The target is alanine--tRNA ligase from Bacteroidales, possibly a single domain of it.

Target sequence: MRKQLEDYMREKAGVLKTQLLARASDRRGVKLIHYTGKGNPDILKDIAFRIKEETAESFMIAAGIIEDSKCTLLVMLSDDLVAGGLNAAKLVKDAARHIQGGGGGQPHFATAGGKNIDGLSAAVDAVIDAAGMR

Starting minibinder sequence: MSREDAELFAETAEEFAEENGIEDFEFDPDFIVDVDDLEFAVEWFVSFFSAASYYDPESGSYYYDPSPGLIEEVREEFEELAEELKRRAA

All structures and binding effects described here are computed, not measured.

Problem: For the binder variant with p.Ala52Gln, p.Ser53Asn and p.Tyr64Asn, indicate the direction of any predicted change in binding.

Solution: No directional change is predicted, so the starting design remains the parent, the best design so far, on which each variant is built and judged. All three positions lie in loops. Gln52, like alanine, only grazes the target. Asn53 loses serine's hydrogen bond to target His108, and Asn64 loses tyrosine's packing on target Phe49, suggesting that these contacts are dispensable here.

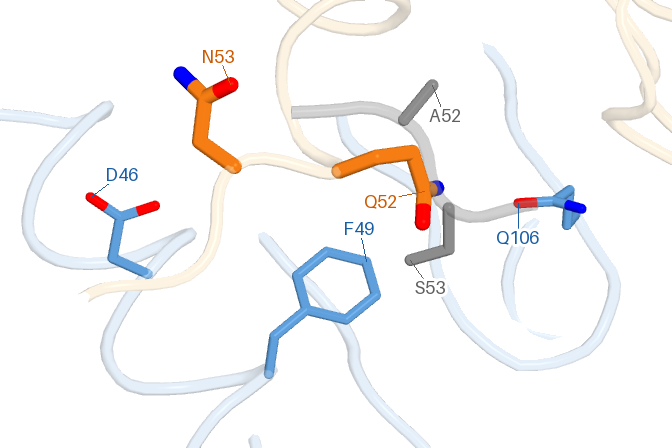
p.Ser53Asn and p.Ala52Gln near target Asp46, Phe49 and Gln106, with the old binder laid onto the new pose (old side chains gray, new ones orange, target residues blue). Only one of the repeated predictions is pictured each time, with dashes for its possible hydrogen bonds; the text goes by what most predictions agree on, which may be fewer bonds.

Problem: How is predicted binding affected by p.Phe25Glu, p.Phe27Met and p.Phe40Leu?

Solution: Negatively. Loop residue Phe25 lies against target Gly105, which glutamate hardly reaches. Glycine has no side chain, so its exposed backbone probably suits a flat ring. Position 27 stays marginal, while in helix 2, Leu40 meets target Gly114 instead of Gly113.

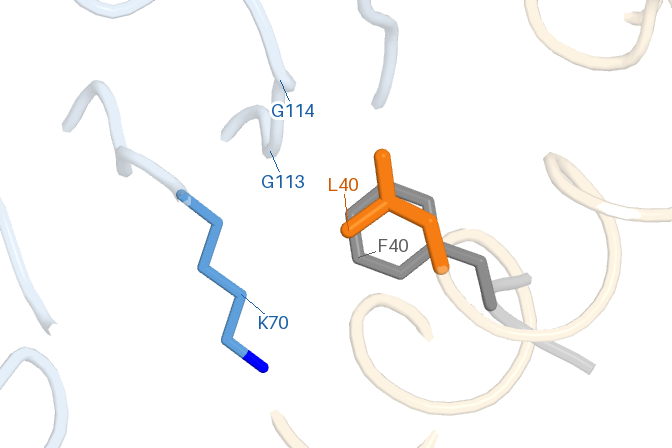
p.Phe40Leu beside target Lys70, Gly113 and Gly114.

Problem: Give a verdict on p.Trp44Phe, p.Phe48Ile and p.Glu84Arg: is predicted binding tighter, looser or the same?

Solution: Looser. In helix 2, Trp44 covers target Gly103, Gly104 and Thr111 and hydrogen-bonds to that threonine. Phenylalanine keeps some packing but lacks a hydrogen-bond donor. One turn along, Ile48 touches target Gly104 in place of Gly105 and Phe109. Position 84, in helix 3, makes no lasting contact, so the helix 2 replacements are the likelier cause.

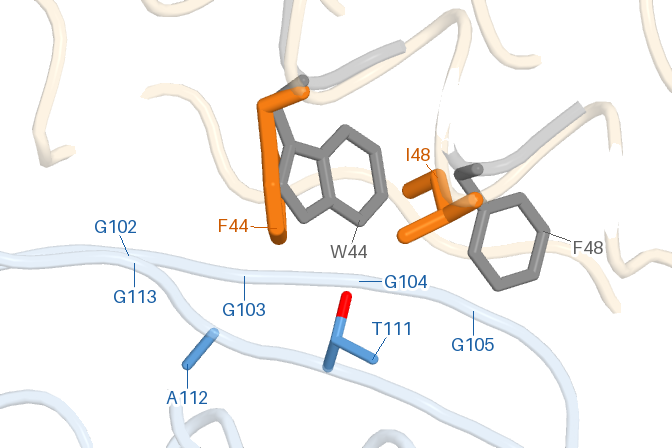
p.Trp44Phe and p.Phe48Ile against target Gly102 to Gly105 and Thr111 to Gly113.

Problem: Would p.Phe25Gln, p.Asp28Asn and p.Trp44Gln be expected to strengthen the binder's grip?

Solution: No, the predicted grip is far weaker, and the variant cannot be placed reliably on the target. In the parent, Phe25 and Trp44 cover the target's glycine-rich stretch, while loop residue Asp28 rests against target Lys93. Trading two rings for flexible polar chains plausibly removes too much packing surface.

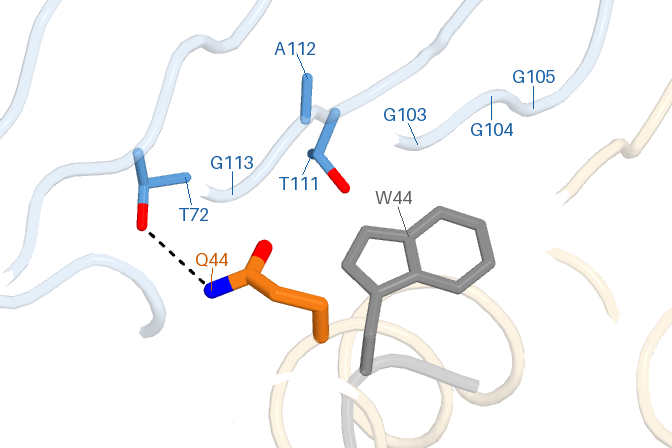
p.Trp44Gln with target Thr72, Gly103 to Gly105 and Thr111 to Gly113.

Problem: Explain what p.Phe25His, p.Phe27His and p.Ala51Trp do to predicted binding.

Solution: They impair it severely, which the contacts do not readily explain. His25 still lies on target Gly105, and His27 remains peripheral. In helix 2, Trp51 extends alanine's contact with target Lys45 to Asp46, Phe49 and Phe109, although binder Phe48 loses its own contact with Phe109. Touching more residues need not mean fitting better.

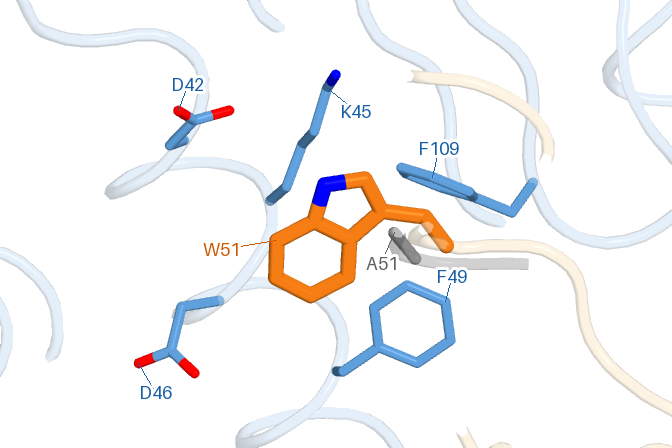
p.Ala51Trp among target Asp42, Lys45, Asp46, Phe49 and Phe109.

Problem: Is tighter or looser binding expected after p.Glu23Leu, p.Phe25Tyr and p.Glu26His?

Solution: Looser. These loop residues run alongside a target strand. Positions 23 and 26 keep their backbone hydrogen bonds to target Gln106 and Gly105, and Tyr25 still covers Gly105. The visible loss is Glu26's salt bridge to target Lys90, but the added hydroxyl at 25 could also be responsible.

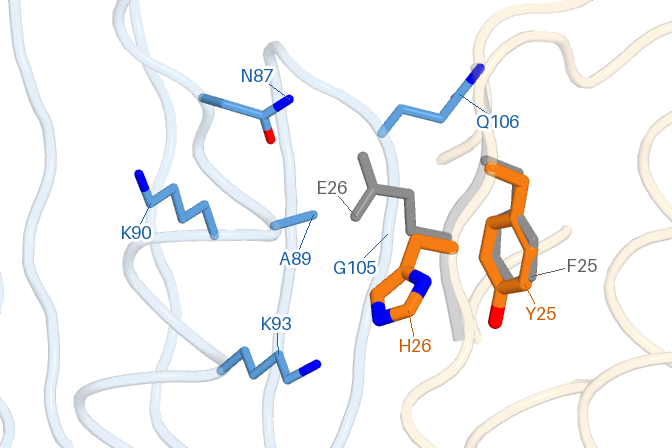
p.Glu26His and p.Phe25Tyr near target Ala89, Lys90, Lys93, Gly105 and Gln106.

Problem: Indicate the direction of any predicted change in binding with p.Glu26Phe, p.Ser47Asn and p.Tyr62Trp.

Solution: Downward: modelled binding deteriorates. Phe26 leans on target Lys93, giving up both the salt bridge and the backbone bond to Gly105. Asn47, in helix 2, loses a backbone bond to target Lys45, while Trp62, in strand 2, newly reaches target His108. The binder shifts and Asp28 unpairs from target Gly103, so disrupted backbone pairing may outweigh the new packing.

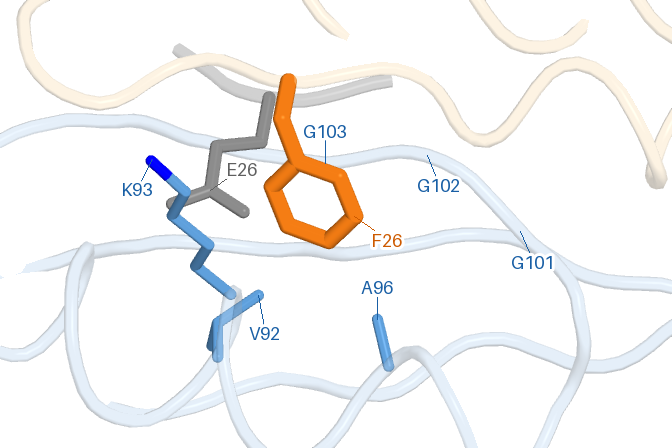
p.Glu26Phe near target Lys93 and Gly101 to Gly103, with the old binder laid onto the new pose.

Problem: How do p.Phe27His, p.Asp28Glu and p.Phe40Leu affect predicted binding?

Solution: Negatively. His27 only brushes the target, and Glu28 preserves aspartate's contacts with target Lys93 and Gly103. Leu40 leaves target Gly113, and binder Phe48 leaves target Phe109. This lost packing may matter more than a new salt bridge between binder Glu26 and target Lys93.

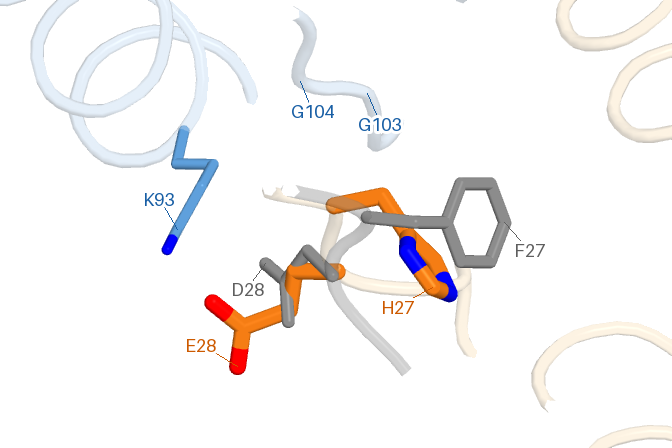
p.Asp28Glu and p.Phe27His beside target Lys93, Gly103 and Gly104.

Problem: Give a verdict on p.Asp24Gln, p.Phe25Tyr and p.Phe40Met: tighter, looser or unchanged in the prediction?

Solution: Looser. Loop residue 24 still rests on target Pro107, Tyr25 spreads over target Gly104 as well as Gly105, and Met40 moves from target Gly113 to Lys115. Flexible methionine may cover glycine less well than a ring, but the contacts identify no clear cause.

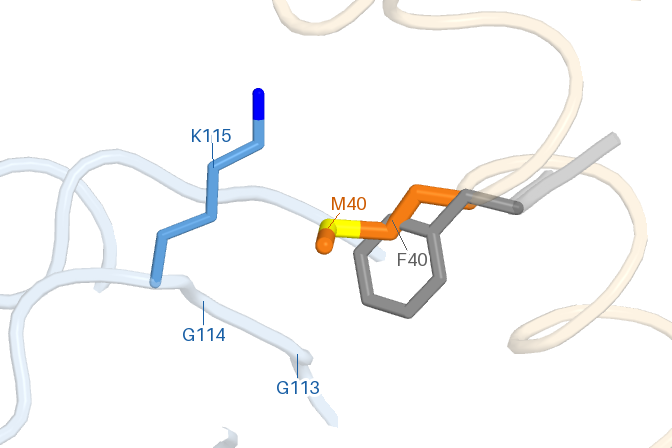
p.Phe40Met beside target Gly113, Gly114 and Lys115.

Problem: Would p.Glu26Ala, p.Phe31Tyr and p.Ala51Phe be expected to strengthen the grip?

Solution: Yes, predicted binding strengthens, and this variant becomes the parent. Ala26 gives up the salt bridge to target Lys90 but keeps the backbone bond to Gly105, so that bridge is not essential. Loop residue Tyr31 retains a ring over target Gly101 and Gly102. Phe51 reaches Asp42 as well as Lys45 on a target helix. Its added surface is a plausible benefit, though it is not tested alone and the larger tryptophan appeared in a much poorer variant.

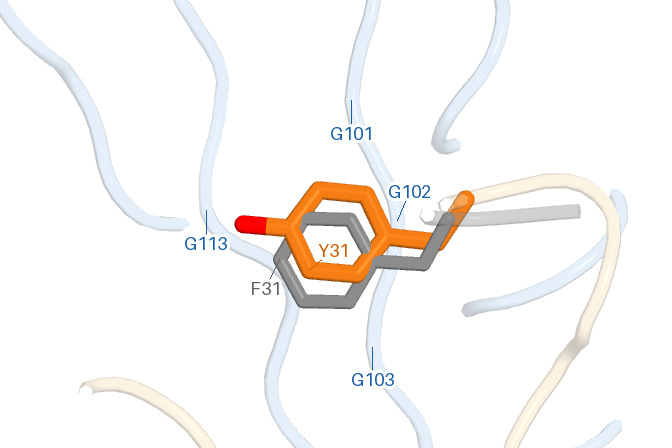
p.Phe31Tyr over target Gly101 to Gly103 and Gly113.

Problem: Explain what p.Ile22Met, p.Tyr31Ile and p.Phe51Val do to predicted binding.

Solution: They impair it. Loop residue 22 loosens its contact with target Gln106, Ile31 keeps target Gly102 but loses Gly101, and Val51 no longer holds the target helix. The binder also shifts. Short, branched side chains seem unable to span the surfaces that the rings cover.

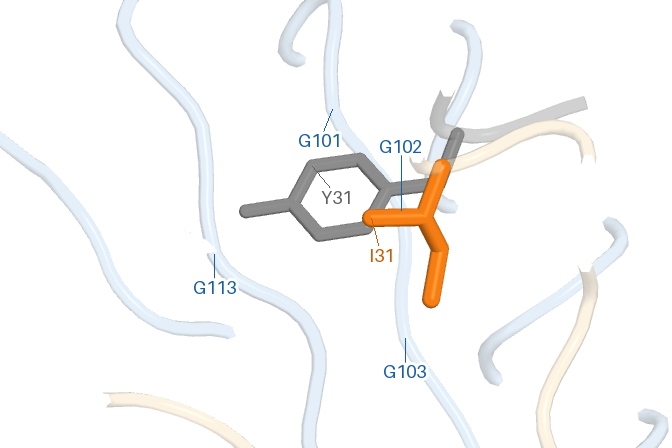
p.Tyr31Ile over target Gly101 to Gly103 and Gly113.

Problem: Is tighter or looser binding predicted after p.Asp24Trp, p.Asp37Ser and p.Ser53Tyr?

Solution: Much looser. Trp24 leaves target Pro107 for Gly103 and Gly104. Tyr53 exchanges serine's hydrogen bonds to target Gln106 and His108 for packing on Phe49 and Lys52. Ser37, in helix 2, loses only a faint contact with target Lys115. Binder Trp44 also loses its bond to the backbone of target Thr111, suggesting that the added bulk disturbs the central fit.

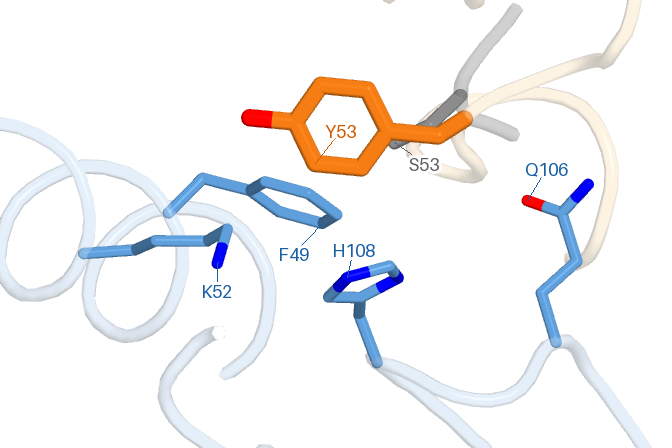
p.Ser53Tyr among target Phe49, Lys52, Gln106 and His108.

Problem: For the p.Phe25Lys, p.Phe48Ser and p.Tyr64Glu variant, indicate the direction of any predicted change in binding.

Solution: Sharply downward, with no dependable bound arrangement. In the parent, Phe25 and Phe48 both lie on target Gly105, and Tyr64 meets target Phe49. Since Tyr64 was replaced earlier without evident cost, stripping both rings from the target strand is the likelier cause.

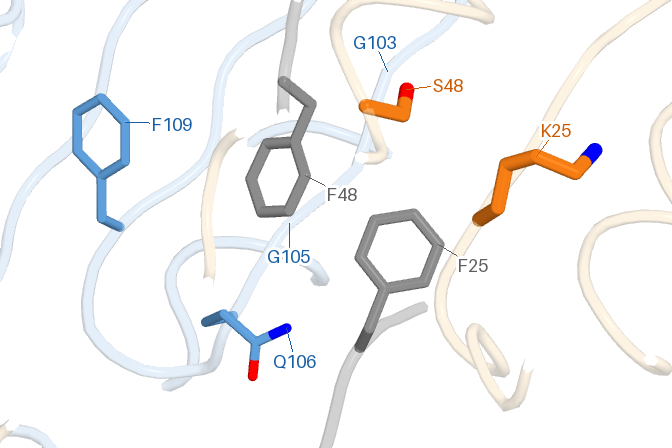
p.Phe48Ser and p.Phe25Lys with target Gly103, Gly105, Gln106 and Phe109.

Problem: How is predicted binding affected by p.Glu23Arg, p.Ala26Glu and p.Ser61Glu?

Solution: Positively, and this variant becomes the parent. The restored Glu26 packs against Ala89 and Lys90 on a target helix and regains the Lys90 salt bridge, while keeping its backbone bond to Gly105. Arg23 preserves the backbone bond to target Gln106, and position 61, in strand 2, stays off the target. Charge pairing at 26 is the most visible explanation, although the other replacements may contribute.

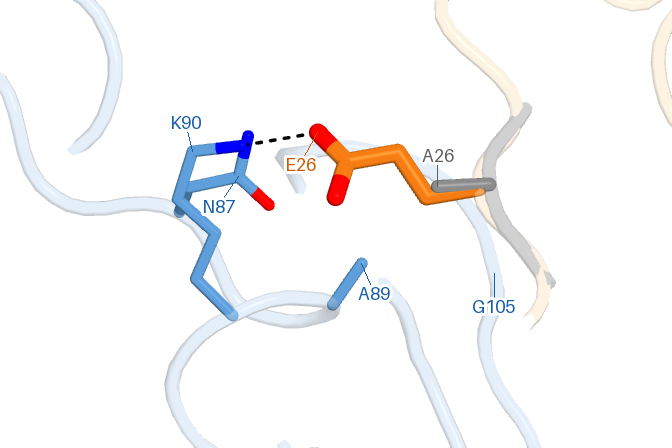
p.Ala26Glu beside target Asn87, Ala89, Lys90 and Gly105.

Problem: Give a verdict on p.Ser50Lys, p.Pro57Glu and p.Tyr64Asp: is modelled binding tighter, looser or the same?

Solution: Looser. None of these positions has a lasting target contact in the parent, and Lys50 in helix 2 and Glu57 in a loop gain none. Asp64, however, sits close to target Glu53, where like charges may repel. Losing proline could also loosen the binder's loop.

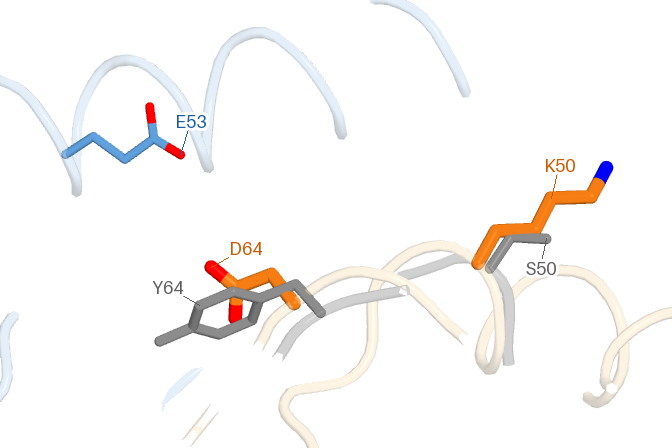
p.Tyr64Asp and p.Ser50Lys shown with target Glu53.

Problem: Would p.Phe25Gln, p.Trp44Tyr and p.Phe48Asn strengthen the predicted grip?

Solution: No, it weakens greatly, and no trustworthy complex emerges. The parent's three rings together cover target Gly103 to Gln106 and Phe109. Small amides offer little comparable surface, and tyrosine probably cannot reproduce the geometry of Trp44's hydrogen bonding to target Thr111.

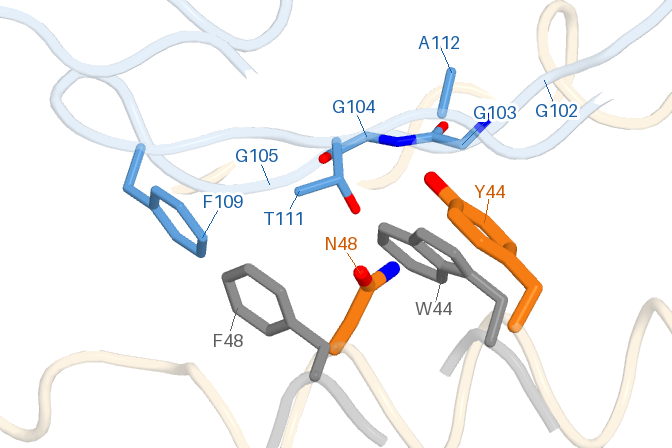
p.Trp44Tyr and p.Phe48Asn near target Gly102 to Gly105, Phe109 and Thr111, with the variant laid onto the parent's pose.

Problem: Explain what p.Asp24Ser, p.Phe25Tyr and p.Glu26Thr do to predicted binding.

Solution: They impair it severely. The binder's loop slides along the target: Ser24 leaves Pro107, Tyr25 moves from Gly105 to Gly103, and Thr26 pairs with Gly103 instead of Gly105, losing the Lys90 salt bridge. Binder Trp44 also loses a hydrogen bond to target Thr111. The slipped alignment probably costs more than the new contacts repay.

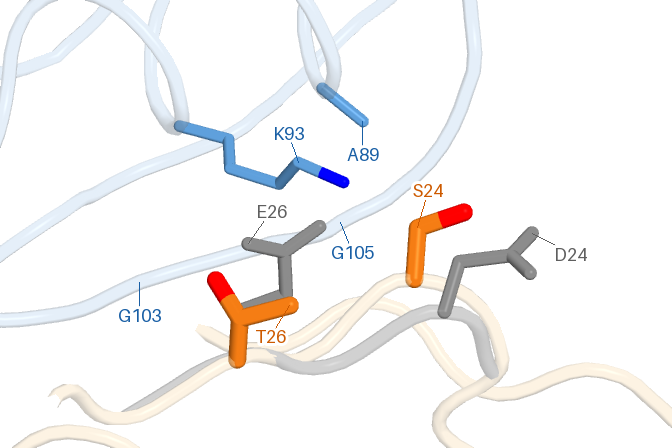
p.Glu26Thr and p.Asp24Ser near target Ala89, Lys93, Gly103 and Gly105, with the old binder laid onto the new pose.

Problem: Is tighter or looser binding expected after p.Asp28Asn, p.Tyr31Leu and p.Phe48Ile?

Solution: Much looser. Uncharged Asn28 keeps its backbone bond to target Gly103 but leaves Lys93. Leu31 loses target Gly101, and Ile48 merely skims target Gly104, where phenylalanine covered Gly105, Gln106 and Phe109. Again, aliphatic side chains appear to be poor substitutes for rings on this surface.

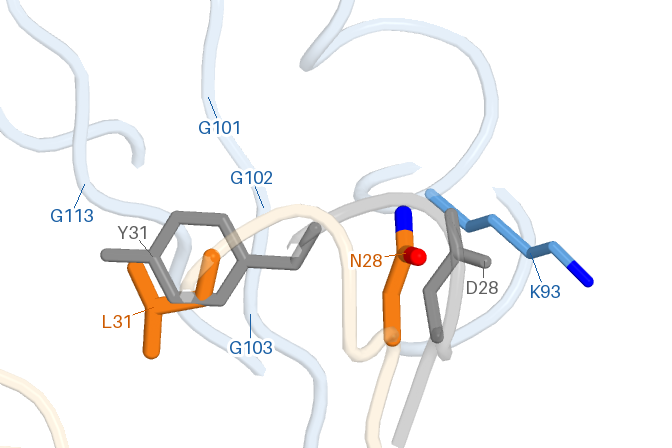
p.Tyr31Leu and p.Asp28Asn near target Lys93, Gly101 to Gly103 and Gly113.

The best design overall carries p.Glu23Arg, p.Phe31Tyr, p.Ala51Phe and p.Ser61Glu, with Glu26 back as it began. It is predicted to bind far better than the starting design, through a confidently modelled interface.

Final sequence: MSREDAELFAETAEEFAEENGIRDFEFDPDYIVDVDDLEFAVEWFVSFFSFASYYDPESGEYYYDPSPGLIEEVREEFEELAEELKRRAA

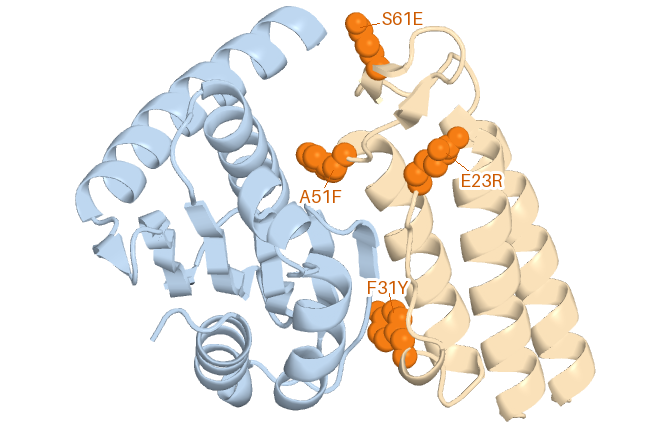
The whole final complex, with the target pale blue, the binder pale orange and side chains that differ from the start as orange spheres.

Because the replacements come in groups, the preferences at single positions are inferences. Above all, the predictions favor aromatic rings over the target's glycine-rich stretch: binder Phe25 and Phe48 on Gly105, Tyr31 on Gly101 and Gly102, and Trp44 on Gly103 and Gly104, hydrogen-bonded to Thr111. Binder Phe51 extends this packing to target Asp42, Lys45, Phe49 and Phe109.

They also favor a binder loop whose backbone at 23, 26 and 28 bonds to target Gln106, Gly105 and Gly103, with acidic side chains at 26 and 28 facing target Lys90 and Lys93. They disfavor polar or aliphatic substitutes for the central rings, even tyrosine at 25, as well as replacing Phe40, adding bulk at 24 and 53 together, placing an acid at 64 near target Glu53, and changes that slide the loop out of alignment.